Mutants of a minibinder against yeast glutathione S-transferase 2

Target, the GST C-terminal domain of Saccharomyces cerevisiae glutathione S-transferase 2: TPLEKGVIHMMNKRAELELLDPVSVYFHHATPGLGPEVELYQNKEWGLRQRDKALHGMHYFDTVLRERPYVAGDSFSMADITVIAGLIFAAIVKLQVPEECEALRAWYKRMQQRPSVKKLLEIRSKSS

Starting minibinder: ANVLRFLQNFYAEVYNVFISKKSKGLLSKASIKEHEEFLRPLKVVVNLAADLIQEEREEYGDDFN

In silico complex, binder last:
């Protein structure tokens, strides 16, 4: 329905702005190793504030998932895809979901058990 | 979708810097390993996002294989 599509779009956008973007900025500006190789001008304070923003984004999704089984409601949607990808991306730059975000962690575990997600991860490891 | 484009661009950025420096002999053996171990899971998440998005599009009849 139009309402469901609007909620999916809104939650997808929040995942982009409050998870994906801040994690990328954190990598570029405040991580050692590979970040300095791709970022011409590092601003460490800004990178660390963006890490904090990503953590706050994780807390936001935790509160959402305490009340519904999926990010945008009762069904798996594009918003869940973006958060799944965002959390994997965060883990790659060594930013983990806080232990107190129990609903988000439980949801993430459930997403990794979905046949389509497990299958795609297995296929990706062989076909890349 | 925007998540796929985001991840593809991020992957390409890191990959292109890595390959350029490696081809010029500018990376230690340890640094090469560090880049490869970062890029491998990043490629996996790019491909995962692409495949999951394709599955959602099939609801609307748009085939992306």
């Amino acid at each position: 329905t139009p309402l469901e599509k609007g909620v999916i779009h809104m939650m997808n956008k929040r995942a982009e702005l409050e998870l994906l973007d801040p994690v990328s900025v954190y990598f570029h500006h405040a991580t050692p190793g590979l970040g300095p190789e791709v970022e011409l001008y590092q601003n460490k304070e800004w990178g660390l504030r963006q890490r904090d923003k990503a953590l706050h984004g994780m807390h936001y999704f935790d509160t959402v998932l305490r009340e519904r089984p999926y990010v945008a409601g009762d069904s798996f949607s594009m918003a869940d895809i973006t958060v799944i990808a965002g959390l994997i991306f965060a883990a790659i730059v060594k930013l983990q979901v806080p232990e107190e975000c129990e609903a988000l962690r439980a949801w993430y575990k459930r997403m990794q058990q979905r046949p389509s997600v497990k299958k795609l991860l297995e296929i990706r490891s062989k076909s890349s | 979708a925007n998540v796929l484009r985001f991840l593809q661009n991020f992957y390409a950025e890191v990959y292109n810097v890595f390959i350029s420096k490696k081809s010029k002999g500018l990376l230690s053996k340890a640094s090469i390993k560090e880049h490869e171990e970062f890029l491998r899971p990043l490629k996996v998440v790019v491909n995962l996002a692409a495949d999951l998005i394709q599955e959602e599009r099939e609801e609307y009849g748009d085939d992306f294989n």

All structures and binding effects described here are computed predictions, not measurements.

(1) In the starting binder, the first reference, Glu56 to Phe replaces a second-helix residue that grazes target Phe76, Ser77 and Ile81. Predicted binding is essentially unchanged, and the reference stays. The ring packs against all three residues, but covering this patch apparently adds little.

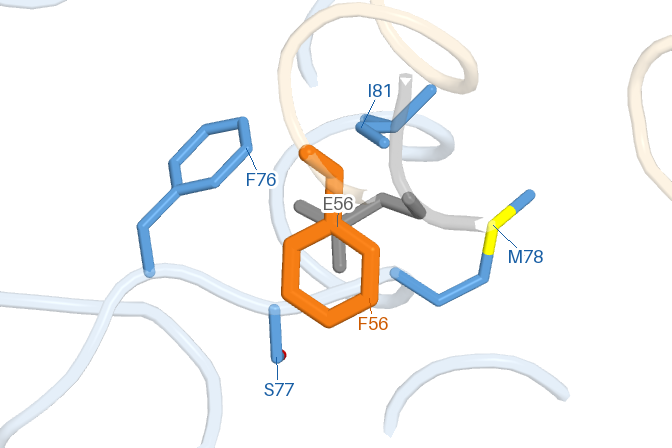
Binder Glu56 to Phe, with the old side chain gray, the new one orange, and target Phe76, Ser77, Met78 and Ile81 blue. Dashes in these pictures mark polar contacts in a single prediction; the text goes by what most predictions agree on, which may be fewer bonds.

(2) This mutant combines Phe6 to Tyr, Glu13 to Thr and His35 to Ile. In the first helix, Phe6 contacts target Leu20, Asp21, Ser24 and Phe89, and Glu13 hydrogen-bonds to target His28; in the second, His35 meets target Leu34 and Glu37. The set is predicted to weaken binding greatly and is dropped. The binder cannot be placed reliably, so contacts offer no explanation.

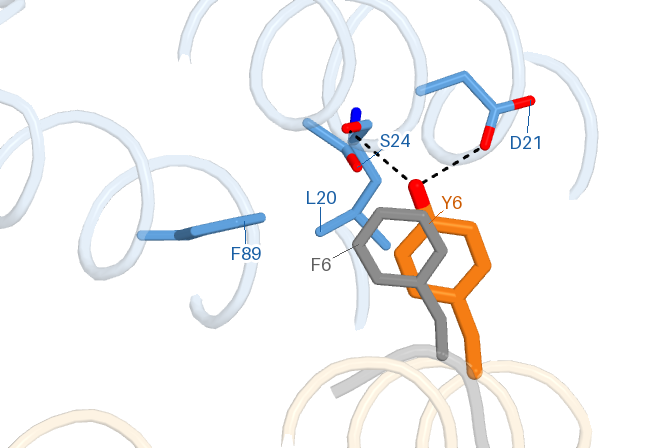
Binder Phe6 to Tyr, with target Leu20, Asp21, Ser24 and Phe89.

(3) Leu7 to Tyr and Val17 to Lys alter first-helix residues that rest on target Phe89 and Val38, respectively. Much weaker binding is predicted, and neither is kept. No dependable model of the complex emerges, though these hydrophobic contacts may not tolerate added bulk or charge.

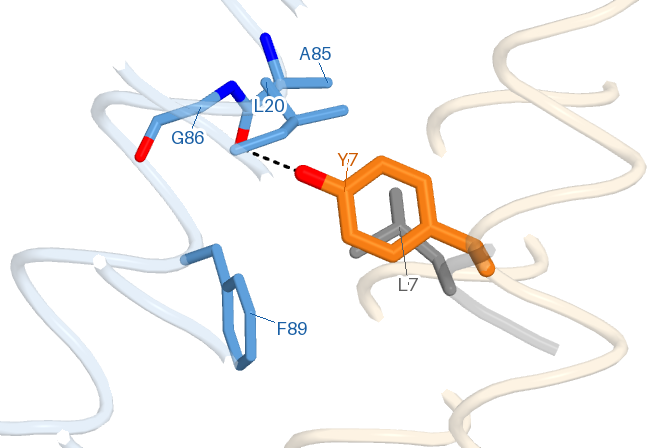
Binder Leu7 to Tyr, with target Leu20, Ala85, Gly86 and Phe89.

(4) Glu13 to Asp shortens the residue touching target His28 and Val38, while Pro41 to Ala removes a second-helix ring lying against target Ile92. The pair is predicted to weaken binding and is set aside. Asp13 makes no lasting contact, probably for lack of reach, and Ala41 only brushes target Ile92 and Arg124. Binder Lys21 also loses its salt bridge to target Glu37.

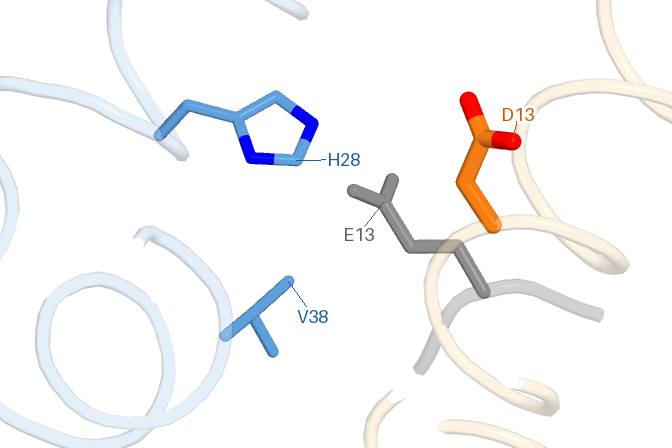
Binder Glu13 to Asp, with target His28 and Val38.

(5) Asn2 to Tyr changes a first-helix residue touching target Glu16, and His35 to Phe changes one against target Leu34 and Glu37. Together they are predicted to strengthen binding, and this mutant becomes the reference. Tyr2 adds packing with target Leu20 and a hydrogen bond to target Asp21. Phe35 keeps the same partners, and its less polar ring may suit the leucine better. Either mutation could account for the gain.

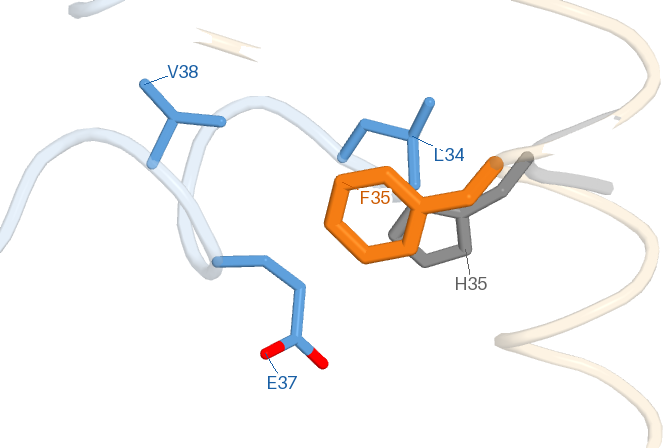
Binder His35 to Phe, with target Leu34, Glu37 and Val38.

(6) Glu13 to Asp, facing target His28 and Val38, is paired with Phe35 to Leu, facing target Leu34 and Glu37. Predicted binding weakens sharply, so the reference stands. Asp13 again loses its partners, Leu35 retains only target Leu34, and binder Phe6 and Leu7 come away from target Phe89. The two smaller side chains may together loosen the fit.

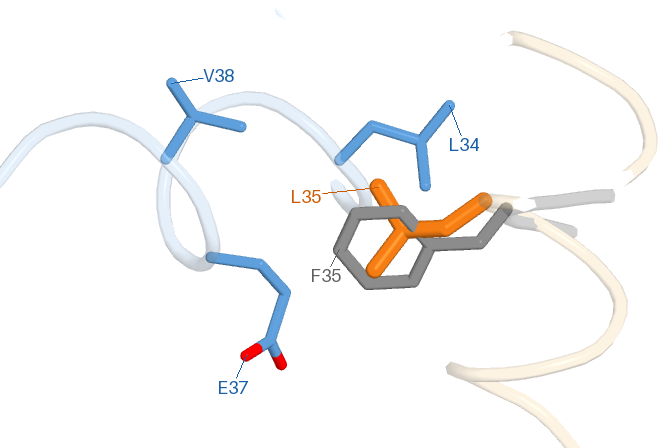
Binder Phe35 to Leu, with target Leu34, Glu37 and Val38.

(7) Ala1 to Ser, Val44 to Gln and Val45 to Leu are made together. N-terminal Ala1 touches target Met78; in the second helix, Val44 grazes target Arg124, and Val45 sits on target Ala85 and Ile88. The combination is predicted to strengthen binding and becomes the reference. Ser1 only skims its partner, Gln44 meets target Leu120, and Leu45 additionally reaches target Phe89 and Ile92. Fuller hydrophobic packing by leucine is a plausible contributor, although no mutant isolates it.

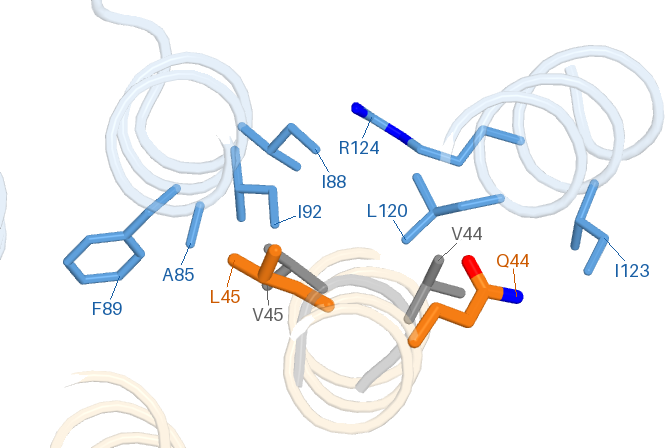
Binder Val45 to Leu and Val44 to Gln, with target residues including Ala85, Ile88, Phe89, Ile92 and Leu120.

(8) The mutations are Phe10 to Leu, Gln44 to Glu and Glu56 to Tyr. First-helix Phe10 lies among target Ser24, Phe27, His28 and Phe89, while Gln44 touches target Leu120 and Glu56 touches target Ile81. Binding is predicted to weaken, and none is retained. Leu10 keeps only target Phe89, Glu44 holds its contact, and Tyr56 adds target Phe76 and Ser77. Losing the broad ring at position 10 is a likely cost, though the effects cannot be separated.

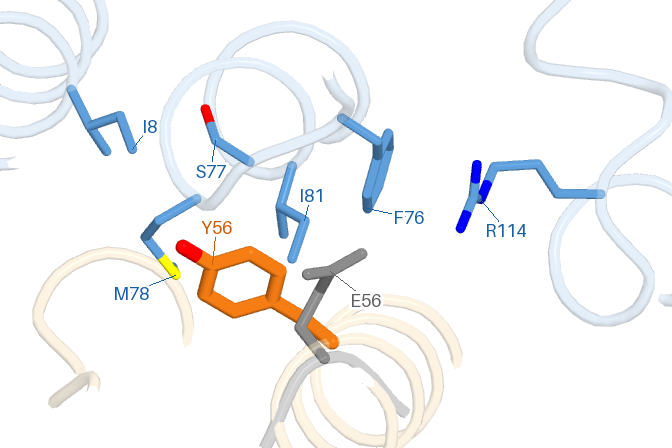
Binder Glu56 to Tyr, with target residues including Phe76, Ser77 and Ile81.

(9) Ala50 to Lys and Arg57 to Gln affect second-helix residues without persistent target contacts. They leave predicted binding about the same and are not adopted. Neither new side chain engages the target, which probably explains the indifference.

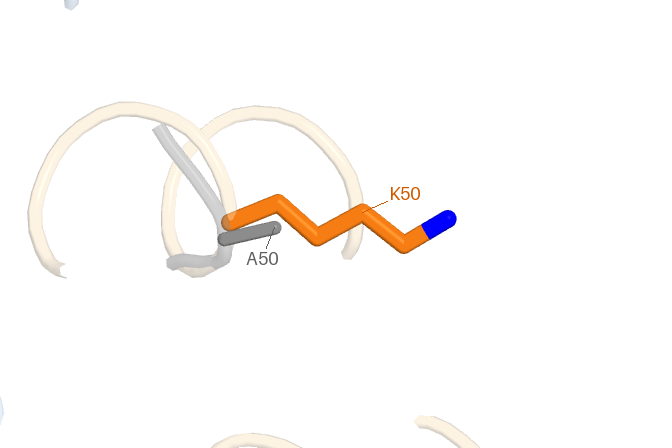
Binder Ala50 to Lys, with no target residue near enough to draw.

(10) Glu13 to Asp is made alone, at the contact with target His28 and Val38. It is predicted to weaken binding, so glutamate stays. Aspartate loses the hydrogen bond and packing, and binder Phe10 also parts from target His28. Because the charge is conserved, side-chain length appears to be what matters.

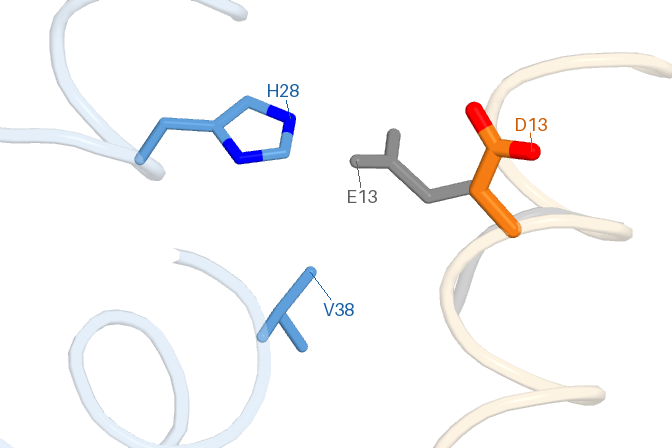
Binder Glu13 to Asp, beside target His28 and Val38.

(11) Glu56 to Ile puts a branched hydrocarbon where glutamate touches target Ile81. Little change in binding is predicted, and the reference remains. Ile56 also contacts target Phe76 and Ser77, but as with phenylalanine, the extra packing seems to bring no net benefit.

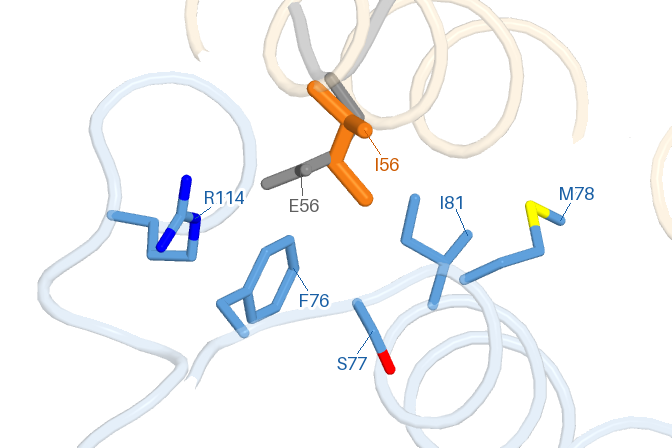
Binder Glu56 to Ile, with target Phe76, Ser77, Met78, Ile81 and Arg114.

(12) Ser1 to Tyr replaces a residue skimming target Met78, and Phe10 to His replaces the ring among target Ser24, Phe27, His28 and Phe89. The pair is predicted to weaken binding severely and is discarded. Tyr1 finds no stable partner, and His10 keeps only target Ser24, with which it forms a hydrogen bond. Binder Tyr2 and Leu7 lose contacts too. A smaller, polar ring probably suits this aromatic site poorly, although Tyr1 may share responsibility.

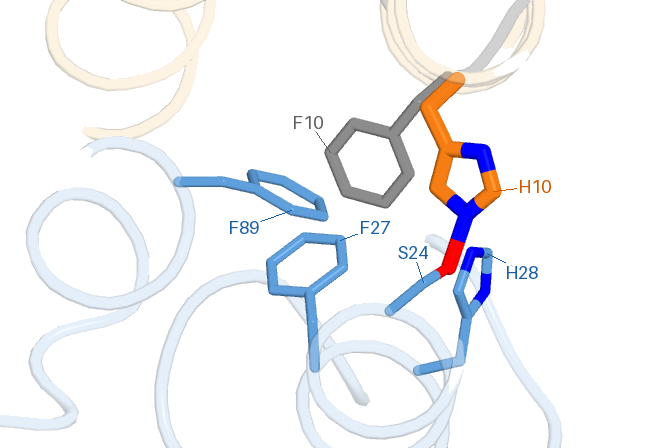
Binder Phe10 to His, with target Ser24, Phe27, His28 and Phe89.

(13) Ser31 to Lys lengthens a second-helix residue that scarcely reaches target Glu37. The mutation is predicted to strengthen binding slightly, giving a new reference. Lys31 lies against the glutamate, and their opposite charges may help, although the model shows no salt bridge between them.

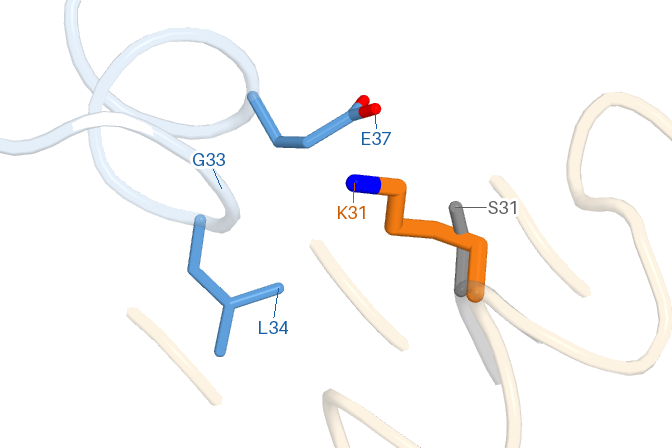
Binder Ser31 to Lys, with target Gly33, Leu34 and Glu37.

(14) Asn9 to Lys and Ala50 to Lys change one residue in each helix, neither in sustained contact with the target. Predicted binding hardly moves, and the reference is retained. Some contacts shift elsewhere, but both lysines stay clear of the target, presumably in solvent.

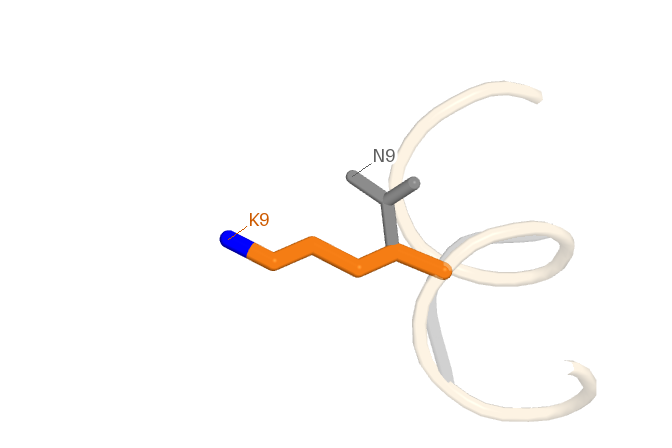
Binder Asn9 to Lys, with no target residue close enough to show.

(15) Ala50 to Lys alone alters a residue outside the interface. It is predicted to leave binding much as it was and is not carried forward. The lysine again finds no target partner, consistent with a position of little influence.

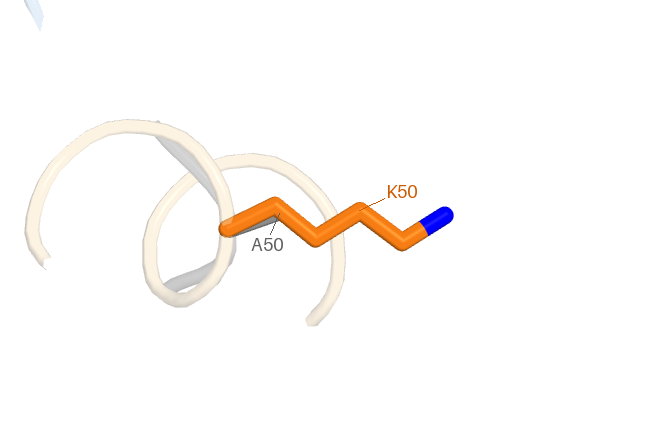
Binder Ala50 to Lys, too distant for any target residue to appear.

Mutant 13 is the best design overall and is predicted to bind far more strongly than the start. It carries Ala1 to Ser, Asn2 to Tyr, Ser31 to Lys, His35 to Phe, Val44 to Gln and Val45 to Leu.

Final sequence: SYVLRFLQNFYAEVYNVFISKKSKGLLSKAKIKEFEEFLRPLKQLVNLAADLIQEEREEYGDDFN

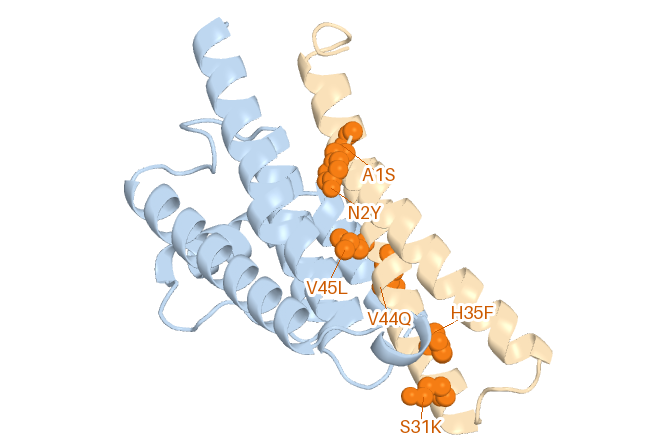
The final complex, with the target pale blue, the binder pale orange, and side chains that differ from the start as orange spheres.

The predictions favor a binder whose two helices cover the hydrophobic surface around target Phe89. In the model, binder Phe6, Leu7, Phe10, Leu42 and Leu45 converge there, while Phe38 spans target Phe27, Leu34, Ile92 and Val93. Judging from combined mutations, the preferred binder side chains are nonpolar aromatic rings at positions 10 and 35, leucine at 45, and a tyrosine at 2 that can both pack and hydrogen-bond. Among polar contacts, the predictions favor the full reach of glutamate at position 13 toward target His28 and, modestly, lysine at 31 beside target Glu37, which already pairs with binder Lys21.

They disfavor aspartate at binder position 13, along with the combinations that shrink Phe10 or add bulk and polarity at Phe6, Leu7 and Val17. Hydrophobic side chains at 56 and charge changes at 9, 50 and 57 bring no predicted gain.